Q: The target is the phosphopantetheine attachment protein from Bacillota, with this sequence: MNETELAIYDYIRINFEIDDDPDFTPDVNLFDYGFVDSLGATEILMFVEQNWNIAITQADLTLYPMNSVREIAGVVSKKLRG

The starting minibinder is: MKMTKEKSDEVFEALKRWIKEEKPSYGELRKALYEVRDEYGEDAVSKEIVLILQLDVLRAYRAAQ

Predicted starting complex, target first:
């Protein structure tokens, strides 16, 4: 995991109280496994916006999959380069 | 129930006014947002509109702090 992925991974682990679950990996679909619900998704996006001082737009939500830690970190990296 | 764009706008303005006037805690805000999801999140289109509404409300809440 890179630094961006680790920060998002740790936020989700702590905020949603995920303890030593082997299914919680950077690649898991957070919603299919039930780690995160829809409101939890919006809380993650707010964390991301605040932690990296970026804005996640409606276009971003349409264009990019954000179902895993790795996918969300990928969007953060794109926004930091833009 | 189904969430329409028109209903979403009405809910957003009501929640934004509530945030300004009543200054709810974050816990109270989360409870209100879950209630919106439970009432309107019936199908895939409604769930997407509700997600965007929830994000906009959280943004308004942050701005009011």
């Amino acid at each position: 995991m890179n630094e961006t992925e680790l920060a998002i991974y740790d936020y989700i682990r702590i905020n949603f109280e995920i303890d030593d679950d082997p299914d919680f990996t950077p690649d898991v679909n957070l919603f299919d496994y039930g780690f995160v619900d829809s409101l939890g998704a919006t809380e993650i996006l707010m964390f991301v916006e605040q932690n990296w001082n970026i804005a996640i737009t409606q276009a971003d939500l349409t264009l990019y999959p954000m179902n895993s830690v790795r996918e969300i970190a990928g969007v953060v990296s794109k926004k930091l380069r833009g | 129930m189904k969430m329409t764009k028109e209903k979403s706008d009405e809910v957003f303005e009501a929640l934004k006014r509530w945030i300004k006037e009543e200054k709810p805690s974050y816990g109270e805000l989360r409870k209100a947002l879950y209630e919106v999801r439970d009432e309107y999140g019936e199908d895939a289109v409604s769930k997407e509109i509700v997600l965007i509404l929830q994000l906009d409300v959280l943004r308004a809440y942050r701005a009011a702090q």

All structures and binding effects here are computed predictions, not experimental findings.

Is predicted binding preserved, improved or reduced following L58F+R59Y in the binder?

A: Reduced. In the starting design, our first template, L58 on helix 3 rests against target T42 and M46, while R59 forms a salt bridge with target E49 and a hydrogen bond to the backbone of target I56. The variant cannot be placed reliably. Tyrosine lacks arginine's charge and phenylalanine may crowd its neighbours, so either change could be responsible.

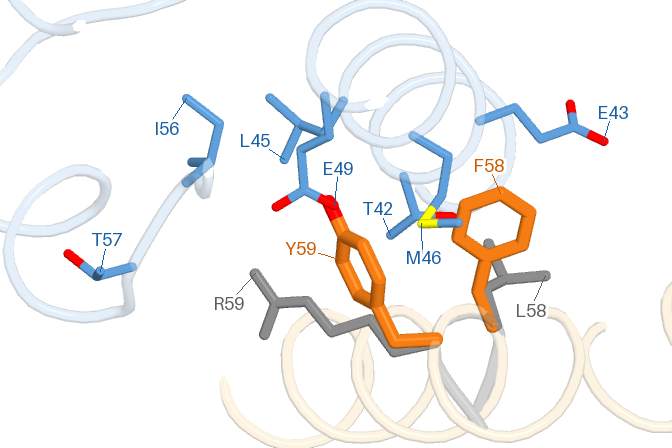
L58F+R59Y overlaid on the template's pose near target T42, M46, E49 and I56, with old side chains gray, new ones orange and target residues blue. Each close-up shows one of several predicted models, with close polar atoms joined by dashes; a bond that most other predictions lack is treated as absent in the text.

Q: Is I52V+R59V predicted to strengthen binding?

A: No, it probably weakens it, and the template stays. Binder I52, on helix 3, lies against target Q58. Valine shortens that side chain, and at position 59 it cannot supply arginine's polar contacts. The variant's position is uncertain, and the two effects cannot be separated.

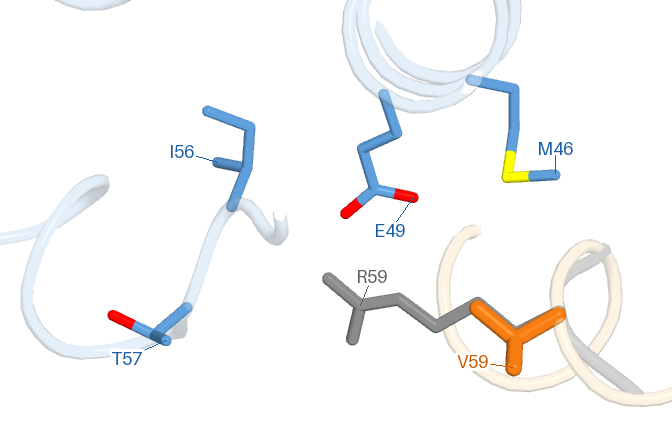
R59V overlaid on the template's pose beside target M46, E49 and I56.

Q: Is the R30K+R59M variant expected to keep, gain or lose binding?

A: It is expected to lose some, and no dependable complex emerges. Binder R30, on helix 2, touches target L39 and pairs with target E43. Lysine retains the positive charge there, whereas methionine removes the one facing target E49. That makes R59M the likelier cause, though this step does not isolate it.

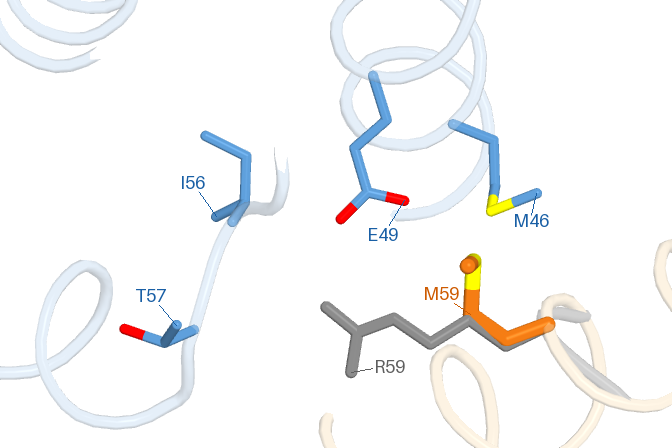
R59M overlaid on the template's pose near target M46, E49 and I56.

Q: Can L51E be regarded as beneficial for modelled engagement of the target?

A: No, it is predicted to be detrimental. Binder L51, on helix 3, sits against target T42, and with glutamate the binder has no clear placement. A plausible reason is that a charged group must shed water to occupy this spot, with no opposite charge to repay the cost.

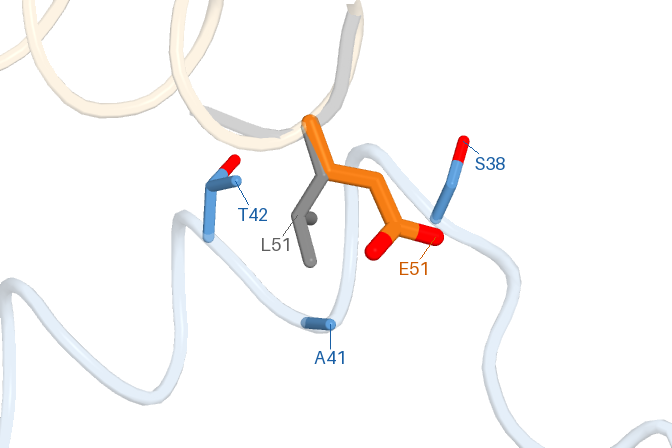
L51E overlaid on the template's pose beside target S38, A41 and T42.

Q: Does Q54L preserve, improve or reduce predicted binding?

A: It reduces it. Binder Q54, on helix 3, contacts target L39 and T42. Leucine might seem a natural partner for them, yet the variant's binding mode is unresolved. The position may need a polar group or a different shape, but the contacts do not settle that.

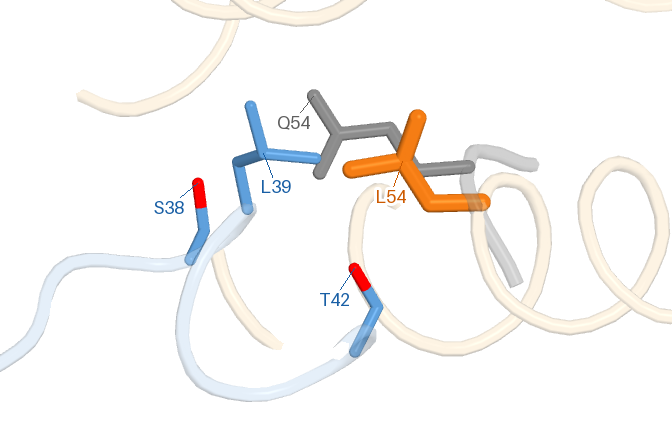
Q54L with target S38, L39 and T42.

Q: Is L55R likely to strengthen binding in the model?

A: No, it probably weakens it. Binder L55, on helix 3, nestles among target T42, L45 and M46, a largely nonpolar patch. Arginine brings extra length and a charge that presumably fit poorly there, and no convincing arrangement is found. The starting design remains the template.

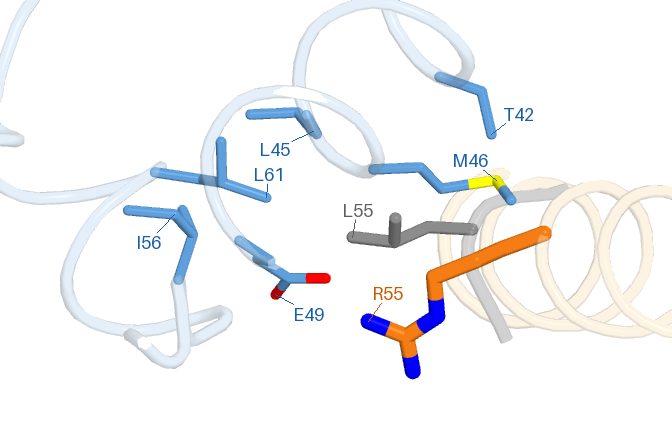
L55R with target T42, L45, M46 and E49.

Q: Should we expect L58Q to keep, gain or lose binding?

A: It is predicted to keep it. Like leucine, the binder's new glutamine lies against target T42 and M46, and it adds a hydrogen bond to T42. Elsewhere, binder R59 gains contact with target M46, while binder Q54 loses target L39. An interface hydrogen bond often just replaces one to water, which may explain the even result. The change is not carried forward.

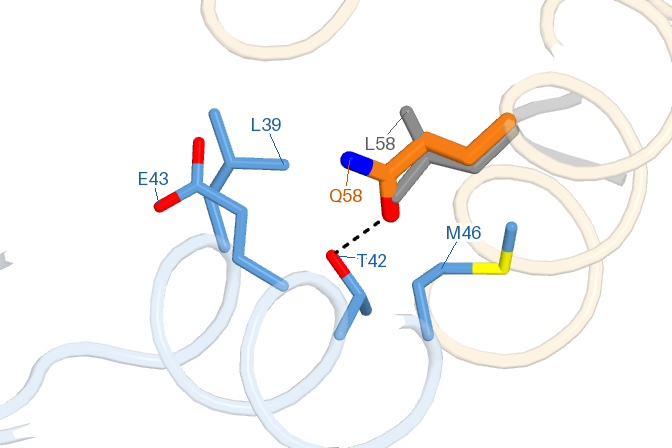
L58Q with target L39, T42, E43 and M46.

Q: Can L51F+Q54H be considered beneficial for predicted binding?

A: Yes, the computed gain is large, and this becomes the template. Binder F51 reaches target A41 as well as the T42 that leucine touches. Binder H54 keeps target L39 but gives up T42, and binder R59 picks up target M46. The phenyl ring may cover the target helix more fully, while histidine offers a flat but still polar side chain. Neither is tested alone, so the credit belongs to the pair.

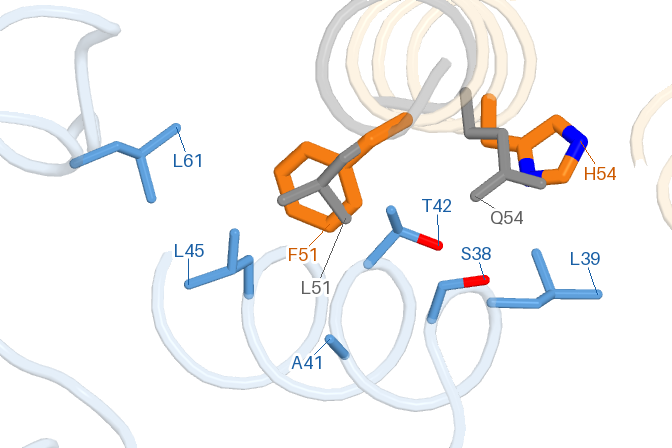
L51F+Q54H with target L39, A41 and T42.

Q: Is modelled binding preserved, improved or reduced following Y34K+R59M?

A: Greatly reduced, with no trustworthy pose. Binder Y34, on helix 2, hydrogen-bonds to target D37 and leans on both D37 and L39. Lysine could in principle pair with the aspartate, but it lacks the ring. Methionine again strips position 59 of its polar contacts, so both changes may contribute.

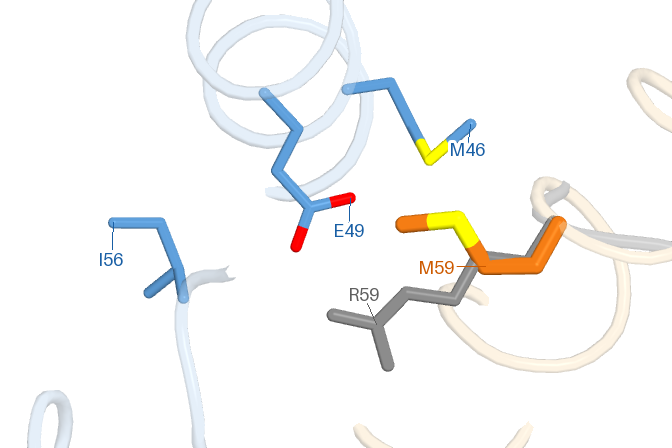
R59M overlaid on the template's pose beside target M46, E49 and I56.

Q: Is R59V alone expected to strengthen binding?

A: No, it is predicted to weaken it sharply. In the template, binder R59 lies along target M46, pairs with target E49 and hydrogen-bonds to the backbone of target I56. Short, nonpolar valine can make neither polar interaction, and the binder's placement becomes doubtful. This single change shows that the arginine matters in its own right.

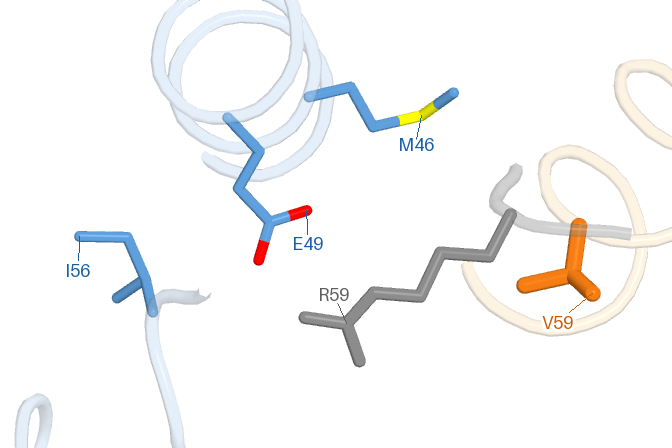
R59V with target M46, E49 and I56.

Q: Is R30H+F51S expected to keep, gain or lose binding?

A: It is expected to lose a great deal. In this template, binder R30 pairs with target E43, and binder F51 covers target A41 and T42. Histidine is shorter than arginine and mostly neutral, while serine offers little packing surface. No reliable complex is available to show which loss matters more.

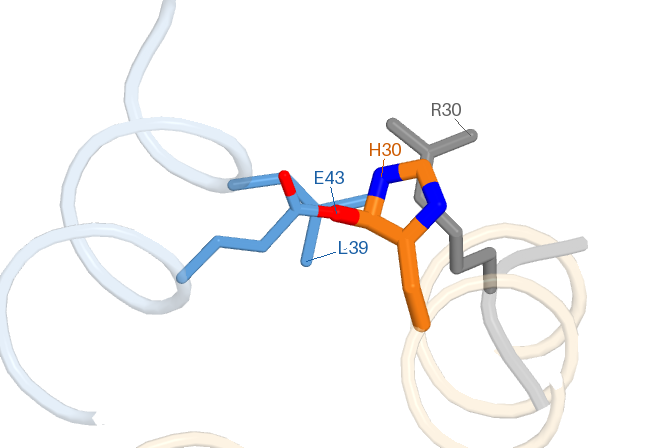
R30H with target L39 and E43.

Q: Can R62A be regarded as beneficial in the predictions?

A: No, it is inconsequential, and the template keeps arginine. Binder R62, on helix 3, contacts target M46 and Q50 and forms a salt bridge with target E49. Alanine only grazes M46 and Q50, while binder F51 gains target L45. Both R59 and R62 pair with the same glutamate, yet R62 appears dispensable, so a salt bridge alone does not prove a residue important.

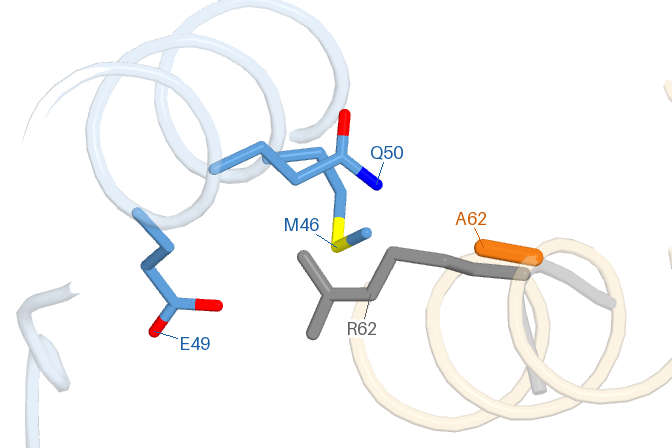
R62A with target M46, E49 and Q50.

Q: Does L55H leave predicted binding preserved, improved or reduced?

A: Reduced, by a wide margin. Binder L55 still sits among target T42, L45 and M46, and with histidine the model cannot settle on a bound arrangement. Together with L55R, this suggests that the patch favors an aliphatic side chain over a polar one.

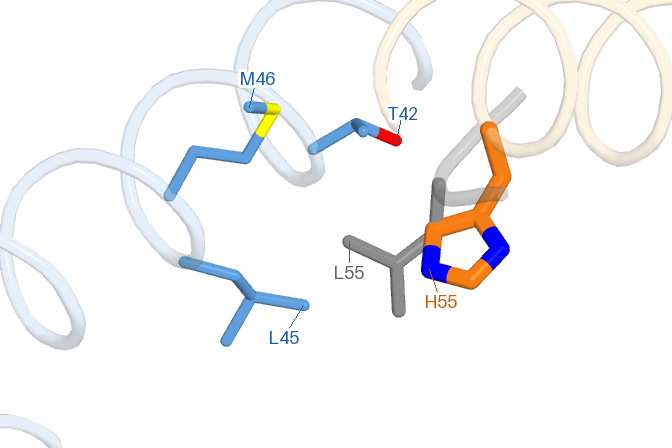
L55H with target T42, L45 and M46.

Q: Is I52Y likely to strengthen modelled binding?

A: Yes, it is predicted to, and it joins the template. Binder I52 only brushes target L61 at this stage, whereas tyrosine packs against both target Q58 and L61. Its longer reach probably fills space that isoleucine leaves open, outweighing the contact lost between binder F51 and target A41.

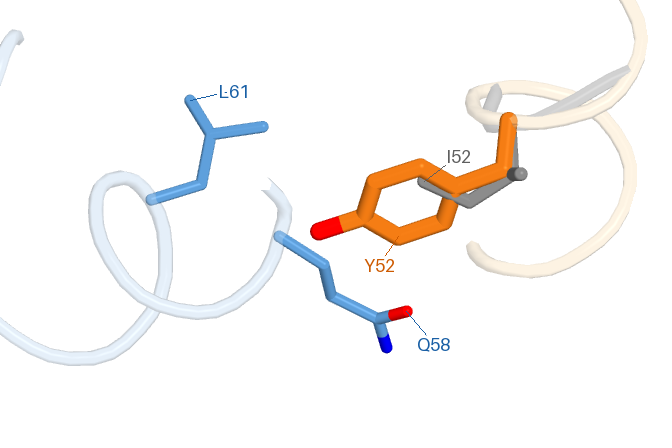
I52Y with target Q58 and L61.

Q: Is the R37E variant expected to keep, gain or lose binding?

A: It is expected to gain, and it becomes the template. Binder R37, on helix 2, forms a salt bridge with target D37. Glutamate gives that up and merely skims target S38, and binder R62 also loses contact with target Q50. These contacts do not explain the improvement.

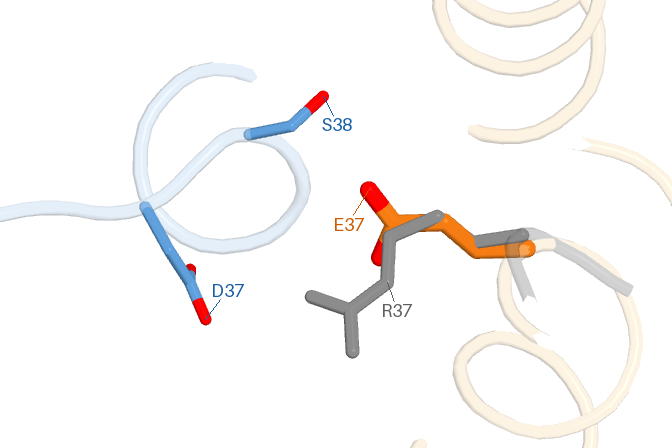
R37E with target D37 and S38.

Q: Can R30K+L55I be regarded as beneficial for predicted engagement?

A: No, it is computed to be detrimental, so the template stands. Binder K30 keeps the contact with target L39 and the salt bridge with target E43, and binder I55 keeps target T42 and L45. Elsewhere, binder E37 gains a hydrogen bond to target S38, but binder L58 loses target E43 and binder R62 loses target M46. Even conservative changes may shift neighbouring packing, though neither can be blamed individually.

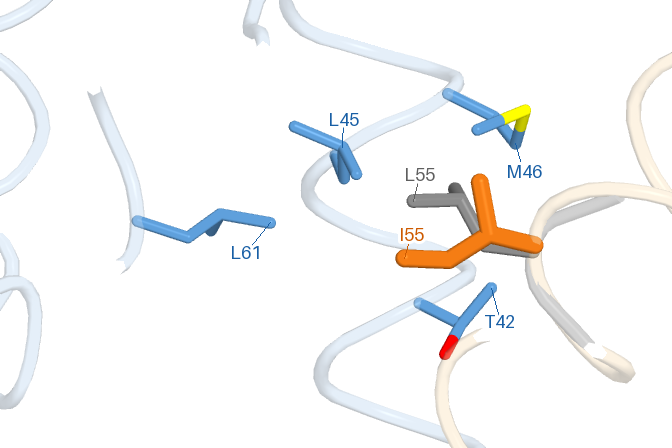
L55I with target T42, L45, M46 and L61.

Q: Which design comes out best overall?

A: The one carrying R37E+L51F+I52Y+Q54H, which has a confidently modelled interface and is predicted to bind far better than the start. Its sequence is: MKMTKEKSDEVFEALKRWIKEEKPSYGELRKALYEVEDEYGEDAVSKEIVFYLHLDVLRAYRAAQ

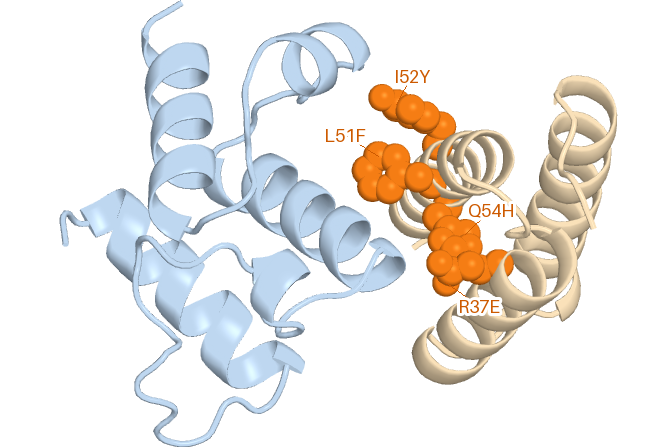
The whole final complex, with the target pale blue, the binder pale orange and the side chains that differ from the start as orange spheres.

Q: What does this target want from a binder?

A: The predictions favor a nonpolar centre on binder helix 3, flanked by charged contacts. Leucine suits position 55, against target T42 and L45. F51 and H54 are favored as a pair, over target T42 and L39, and tyrosine at 52 extends the packing to target Q58 and L61. Arginine at 59 is the best-supported polar anchor, engaging target E49 and the I56 backbone while lying against M46.

On binder helix 2, Y26 and R30 meet target E43, L33 and Y34 cover target L39, and Y34 hydrogen-bonds to target D37, although none is tested alone. Binder position 37 does better with glutamate than arginine, for unclear reasons. There is some latitude at binder 58, which accepts glutamine, and at 62, which accepts alanine.

The predictions argue against replacing binder R59, placing arginine or histidine at 55, glutamate at 51 or leucine at 54, and combining lysine at 30 with isoleucine at 55.